Biochemist: The target is a protein listed as a multidrug transporter, possibly just one domain of it, and the site is a patch of helices and loops.

Target sequence: MNKLLVHIITGVENPSRSVLGFLVAKSAIEDGNDVTIFCAGDGVTSLHEITTSEMQGVGLGTLADHLVVLKEKGAKLYASGKSAQARGISKEQLESLGFTPATPNKLVELTFEADRVLIY

Starting minibinder: NKLEKAIQYLKQARSNYEEIIEKRREARKYAKAGDKEKLQIARSPASMYKYLFRLKIRKAIEALQ

The predicted pose of the binder on its target:
Amino acid sequence: MNKLLVHIITGVENPSRSVLGFLVAKSAIEDGNDVTIFCAGDGVTSLHEITTSEMQGVGLGTLADHLVVLKEKGAKLYASGKSAQARGISKEQLESLGFTPATPNKLVELTFEADRVLIY
Amino acid sequence: NKLEKAIQYLKQARSNYEEIIEKRREARKYAKAGDKEKLQIARSPASMYKYLFRLKIRKAIEALQ
């Protein structure tokens, strides 16, 4: 079992890259890997209540569909608390999607624990 | 009907555009008042509606193909 960290820092400004990150994470957990997602910076905008149900990439499906599978298979989901606060994304919104608010210290910890890291 | 579907997407795009304008107007008020916390929060919805606007334009174009 391999540990993969998918660090997502793009959001509504680059929707295909953001959604691709979630798709790759979904593919990895479907293959039986231990998958963690950490959204930070503009990457949290994909989780905003205004956009999250309509986030999609060209030929990449929707964020909503990918999140269903990620949650069903037990992916660990984190989002930067500071990034979310700066963009008006409530703790309640993050938690309703299954995301745990976290700090840069947590991201560094997860990075050192992972076998591989992908950044989107 | 391709044209009818495209028209529905364009109506949605117009609604999203109107939201961009409203949220930017709100942000300008907070900038003038020096309210940094409200300004920070008010800027985020405008960028979200900008994404939705662009998405609906793309969907309208795709519907005509």

Structural biologist: All structures and binding effects here are computed predictions, not measurements. The binder's second helix lies across the site, meeting target residues that include Val12, His48, Ile50, Glu54 and Arg87.

Biochemist: Binder Gln40 rests against target Ala86. If we swap in p.Gln40Glu, does the binder hold on any differently?

Structural biologist: Not really; predicted binding is about the same. Glutamate only grazes the alanine, suggesting that contact matters little. The parent sequence, our best so far, changes only when a candidate improves on it.

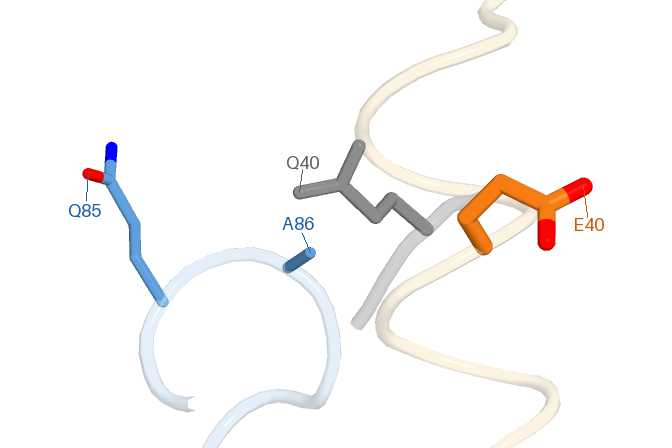
The p.Gln40Glu mutation beside target Gln85 and Ala86, with the old side chain gray, the new one orange and target residues blue. Each close-up shows one of several predicted models, with close polar atoms joined by dashes; some don't hold up in repeat predictions, and the text doesn't count them.

Biochemist: Binder Ser44 touches target Arg87 and hydrogen-bonds to its backbone, while Leu52 meets target Glu54. I only have budget for improvements. Does p.Ser44Glu/p.Leu52Phe qualify?

Structural biologist: It doesn't; predicted binding falls sharply. No reliable bound arrangement emerges, and this pair alone cannot tell us which mutation is responsible.

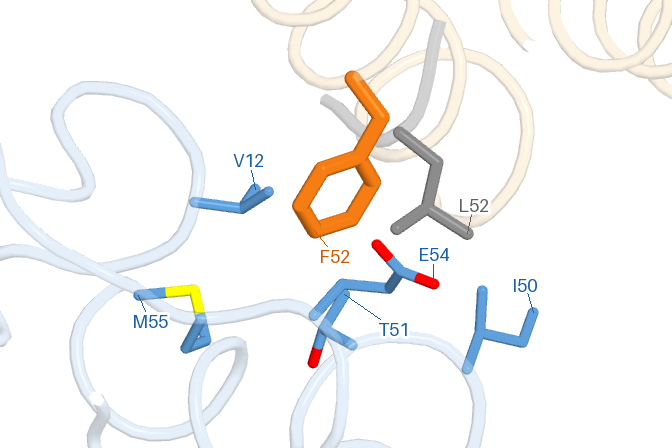
Binder p.Leu52Phe with target Ile50, Thr51 and Glu54.

Biochemist: Binder Lys56 forms a salt bridge with target Glu54, and Arg58 brushes target Gln56. Tell me what p.Lys56His/p.Arg58Val does to affinity.

Structural biologist: Lowers it, in the prediction. The binder's placement is uncertain. Losing the charge pair could contribute, though both mutations remove positive charge.

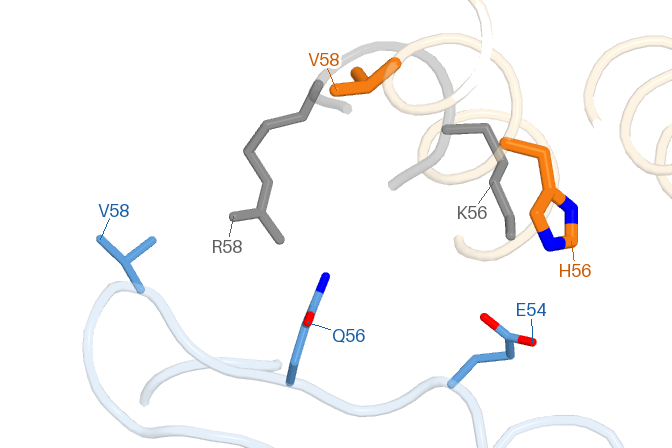
Binder p.Lys56His/p.Arg58Val near target Glu54, Gln56 and Val58.

Biochemist: If p.Leu52Phe alone replaced the leucine against target Glu54, would you call the binder stronger or weaker?

Structural biologist: Much weaker, as modelled, with no dependable placement. The rigid ring may not fit where leucine does, and it could account for the earlier pair's decline.

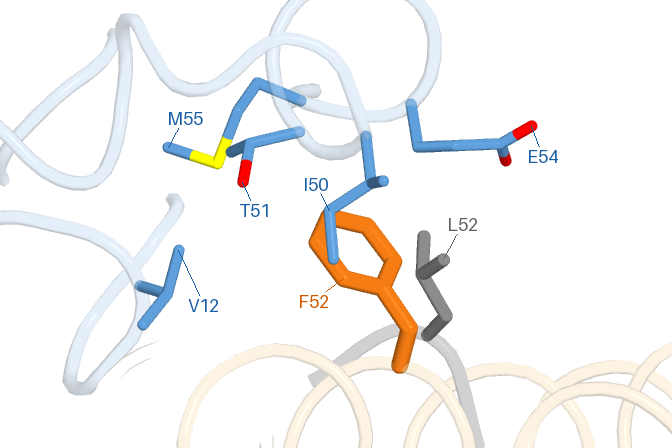
Binder p.Leu52Phe amid target Val12, Ile50, Glu54 and Met55.

Biochemist: Binder Met48 nestles among target Val12, Thr45, His48, Ile50 and Thr51, while Leu55 touches target Gln56. Does p.Met48Asn/p.Leu55His change the hold?

Structural biologist: Yes, the predicted hold is far weaker, and the geometry unclear. Short, polar asparagine may underfill methionine's pocket, but the histidine could also hurt.

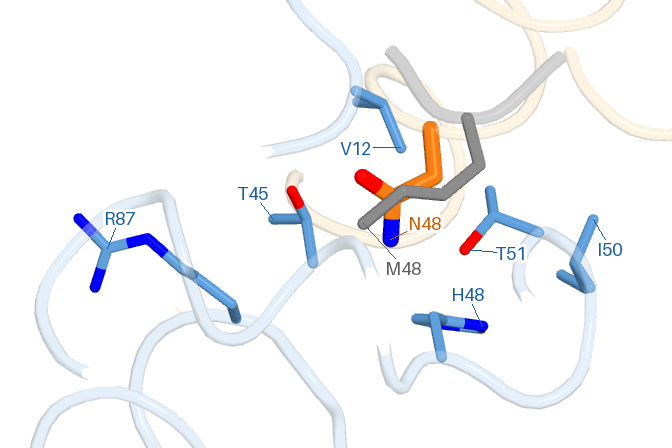
Binder p.Met48Asn among target Val12, Thr45, His48 and Arg87.

Biochemist: Does p.Met48Ile, changing only that pocket residue, earn a place in my budget?

Structural biologist: No; computed binding goes down, with no trustworthy structure. Isoleucine is hydrophobic too, but shorter and branched, so reach and shape probably matter here.

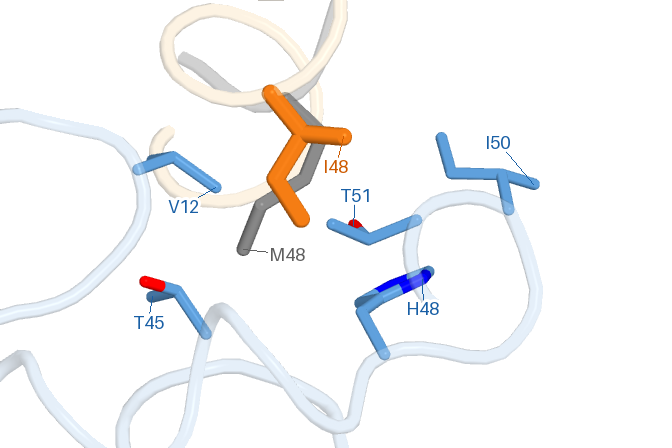
Binder p.Met48Ile among target Val12, Thr45, His48 and Ile50.

Biochemist: What does p.Ser44Trp/p.Met48Thr do to affinity, replacing both the serine at target Arg87 and the pocket methionine?

Structural biologist: It is predicted to lower it. The contacts are unresolved; tryptophan's bulk, threonine's short branched shape, or both might be responsible.

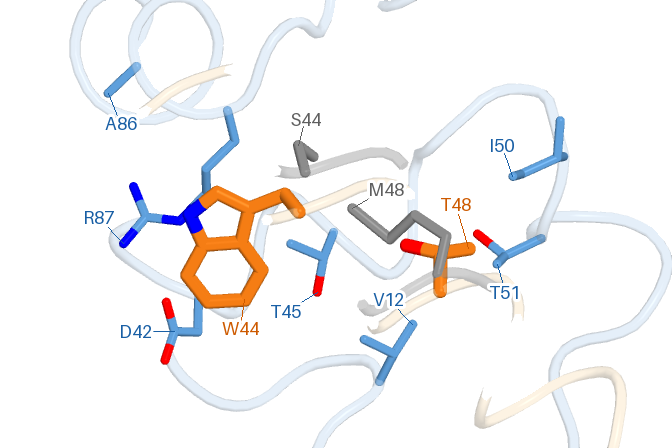
Binder p.Ser44Trp/p.Met48Thr with target Val12, Thr45, Ala86 and Arg87.

Biochemist: Take p.Met48Lys/p.Leu55Phe, changing that methionine and the leucine at target Gln56. Stronger or weaker?

Structural biologist: Far weaker by prediction, without a credible docking. Burying lysine's charge could be costly, although phenylalanine's share is unknown.

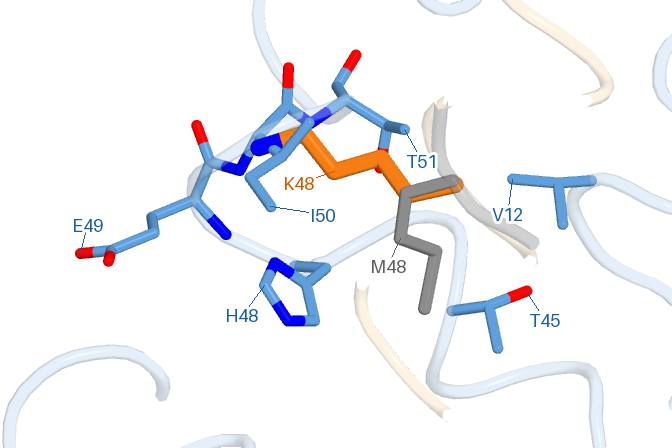
Binder p.Met48Lys, overlaid on the parent sequence's pose, near target Thr45, His48 and Ile50.

Biochemist: With p.Lys56Asn alone replacing the salt-bridge partner of target Glu54, is the hold any different?

Structural biologist: Yes, the binder is expected to lose some hold. Its position is uncertain, but short, neutral asparagine cannot form that bridge, which suggests the charge pair helps.

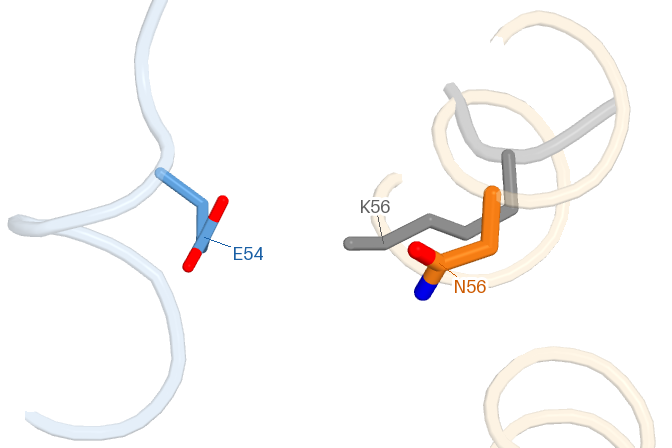
Binder p.Lys56Asn beside target Glu54.

Biochemist: Binder Glu22, in the first helix, has no lasting target contact. Tyr51 lies against target Val12, Pro15 and Met55 and hydrogen-bonds to the backbone of target Glu54 and Gln56. Does p.Glu22Lys/p.Tyr51Ser qualify as an improvement?

Structural biologist: It qualifies; predicted binding goes up, and this candidate becomes the parent sequence. Ser51 touches only target Val12, and Lys22 stays off the interface. Binder Leu52 gains target Thr51, and Leu55 trades target Gln56 for Pro15. Binder Met48 loses target Val12, and Lys59 its hydrogen bond to target Gln56. These contacts don't readily explain the gain, and neither mutation can be credited alone.

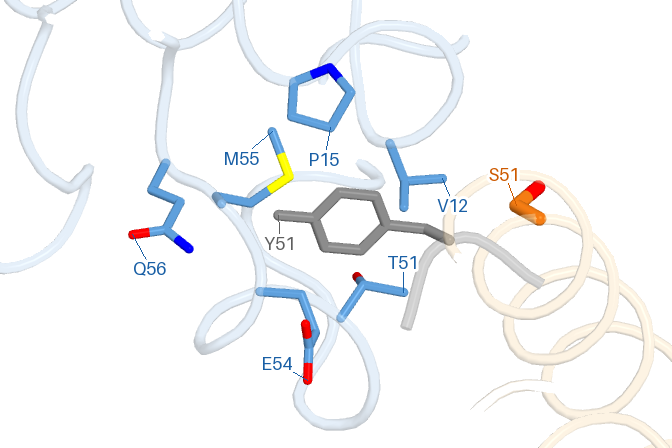
Binder p.Tyr51Ser with target Val12, Pro15, Glu54, Met55 and Gln56.

Biochemist: Binder Pro45 sits against target Ile50. Tell me what p.Pro45Leu does to affinity.

Structural biologist: Raises it greatly, as computed, giving a new parent sequence. Leu45 reaches target His48, and binder Gln40, Ile41 and Met48 settle against target Ala86, Gly88 and Val12, respectively. Binder Ser44 loses its hydrogen bond to target Arg87, and Leu55 leaves target Pro15. Proline strains helices, so leucine may both steady the helix and supply better packing.

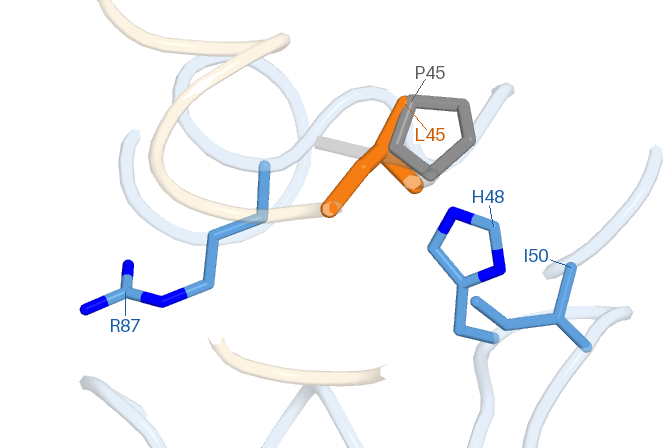
Binder p.Pro45Leu near target His48, Ile50 and Arg87.

Biochemist: Binder Met48 now touches its original pocket plus target Arg87. Would p.Met48Gln be stronger or weaker?

Structural biologist: Neither; predicted binding is comparable, so methionine stays. Glutamine touches target Val12 and Thr45 and hydrogen-bonds to target His48 and the Arg87 backbone. Binder Lys59 gains a salt bridge to target Glu54, while Leu45 loses target His48. Being unbranched, neutral and similar in length, glutamine may offset lost packing with polar contacts.

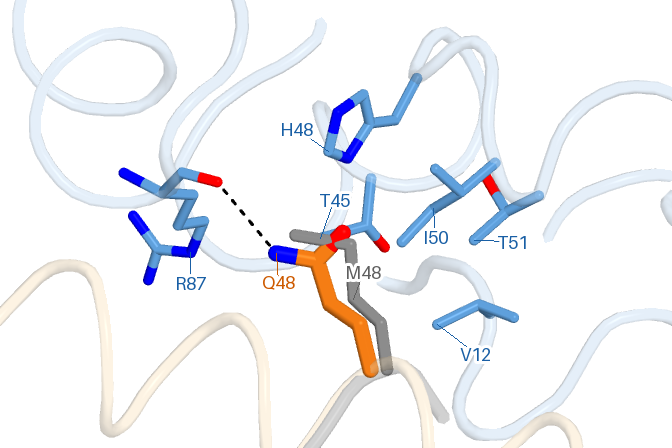
Binder p.Met48Gln among target Val12, Thr45, His48 and Arg87.

Biochemist: Binder Leu52 now contacts target Val12, Thr51 and Glu54. If we swap in p.Leu52Lys, does the hold change?

Structural biologist: Yes, the modelled hold is far weaker. The binder docks differently, with lysine against target Gln56. Together with the phenylalanine result, that suggests this spot needs a medium-sized nonpolar side chain.

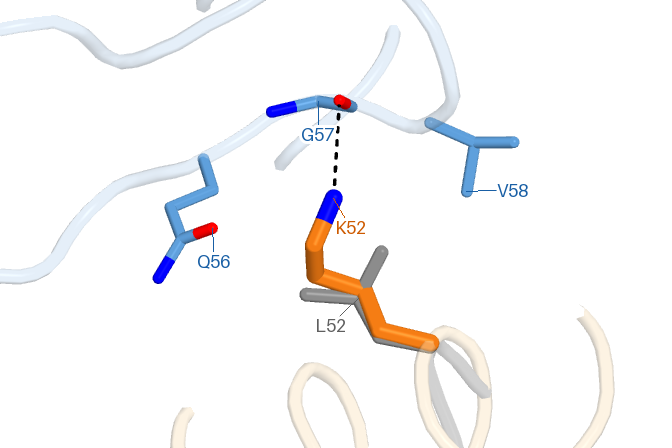
Binder p.Leu52Lys, with the parent sequence overlaid on the candidate's pose, near target Gln56, Gly57 and Val58.

Biochemist: Binder Gln40 rests on target Ala86 in this parent sequence too. Is p.Gln40Glu worth my budget here?

Structural biologist: No; predicted binding is flat. Glutamate keeps the contact, so this position seems indifferent to the added charge.

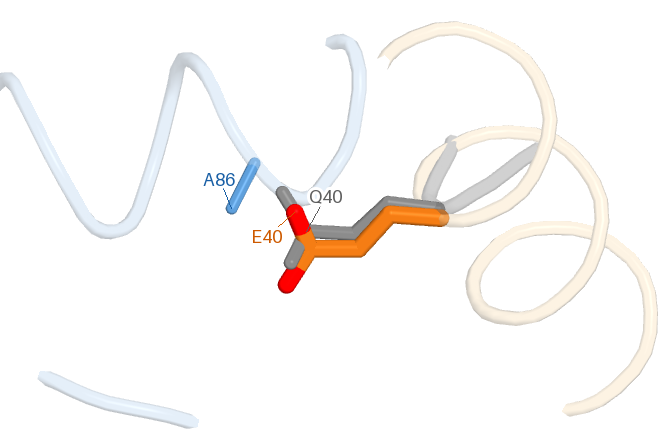
Binder p.Gln40Glu beside target Ala86.

Biochemist: Binder Glu37 just skims target Gln85. What does p.Glu37Met do to affinity?

Structural biologist: Leaves it essentially unchanged in the prediction. Methionine makes the same glancing contact, probably too peripheral to matter.

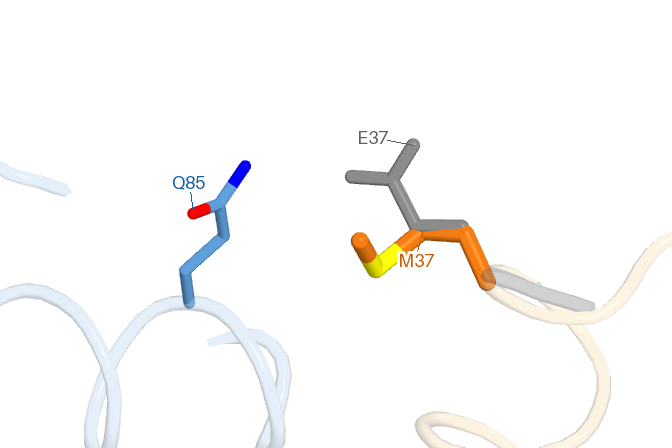
Binder p.Glu37Met beside target Gln85.

Biochemist: Binder Leu45 leans on target His48, and Met48 fills the neighbouring pocket. Would p.Leu45Ser/p.Met48Tyr bind more strongly or more weakly?

Structural biologist: Far more weakly, as computed, with no settled arrangement. Serine may give up packing and tyrosine may crowd the pocket, but their effects aren't separable.

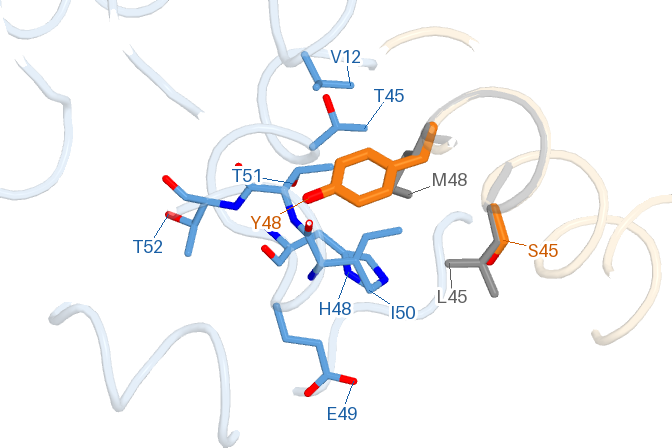
Binder p.Leu45Ser/p.Met48Tyr, overlaid on the parent sequence's pose, near target Thr45, His48 and Ile50.

Biochemist: Binder Lys59 now hardly reaches target Gln56. Does p.Lys59Ala alter the hold?

Structural biologist: Not really; expected binding is as before, so lysine stays. Alanine makes no persistent contact, and binder Leu55 regains target Pro15. The lysine appears dispensable.

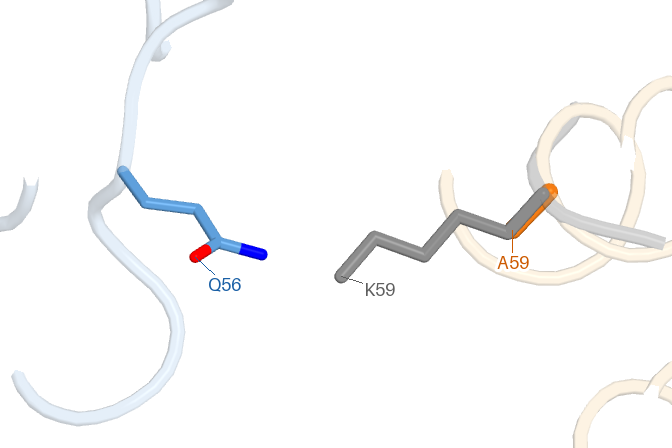
Binder p.Lys59Ala near target Gln56.

Biochemist: Binder Ser51 touches target Val12. Does p.Ser51Phe qualify for the budget?

Structural biologist: It does; predicted binding rises, and the mutation is kept. The ring contacts target Val12, Pro15, Thr51, Glu54 and Met55. Binder Leu52 trades target Val12 and Thr51 for Ile50, Leu55 gains target Glu54 and Gln56, and Met48 leaves target Arg87. Phenylalanine probably covers this largely nonpolar patch better than serine, without having to accommodate tyrosine's hydroxyl, though the two rings are never compared directly.

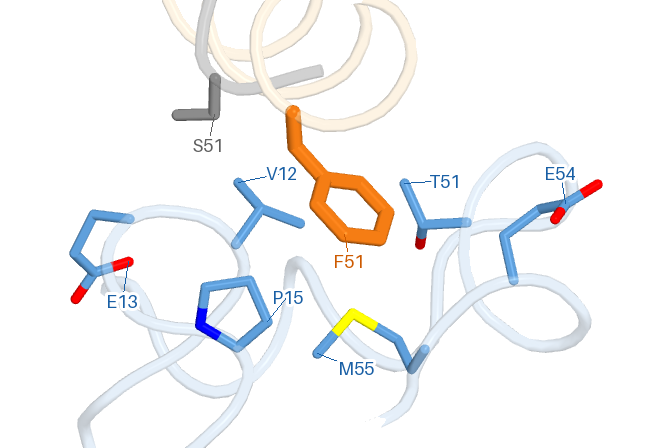
Binder p.Ser51Phe with target Val12, Pro15, Thr51, Glu54 and Met55.

Biochemist: Which design comes out best overall?

Structural biologist: The one carrying p.Glu22Lys/p.Pro45Leu/p.Tyr51Phe relative to the start. It is predicted to bind far better than the starting design, with a confidently modelled interface.

Final sequence: NKLEKAIQYLKQARSNYEEIIKKRREARKYAKAGDKEKLQIARSLASMYKFLFRLKIRKAIEALQ

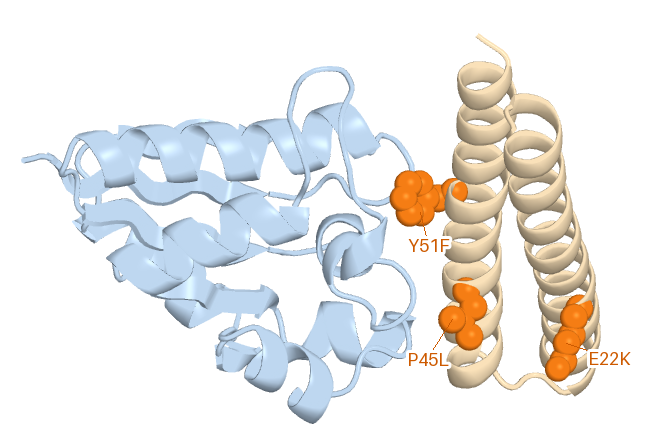
The final complex, with the target pale blue, the binder pale orange and side chains that differ from the start as orange spheres.

Biochemist: So what does this target want from a binder?

Structural biologist: The predictions favor a largely hydrophobic helical face. Binder position 48 suits a long, unbranched, uncharged side chain, methionine or glutamine, reaching toward target Val12, Thr45 and His48. Around it they favor Leu45 against target His48, Phe51 over target Val12, Pro15 and Met55, Leu52 beside target Ile50 and Glu54, and Lys56 paired with that same glutamate. Binder Ile41, Ser44, Tyr49 and Leu55 complete the interface, while positions 37, 40 and 59 tolerate the mutations tried without benefit.

The predictions argue against proline at 45, branched isoleucine at 48, phenylalanine or lysine at 52, and removing the positive charge at 56. Short, charged or aromatic residues at 48 also look risky, although those appear only alongside other mutations.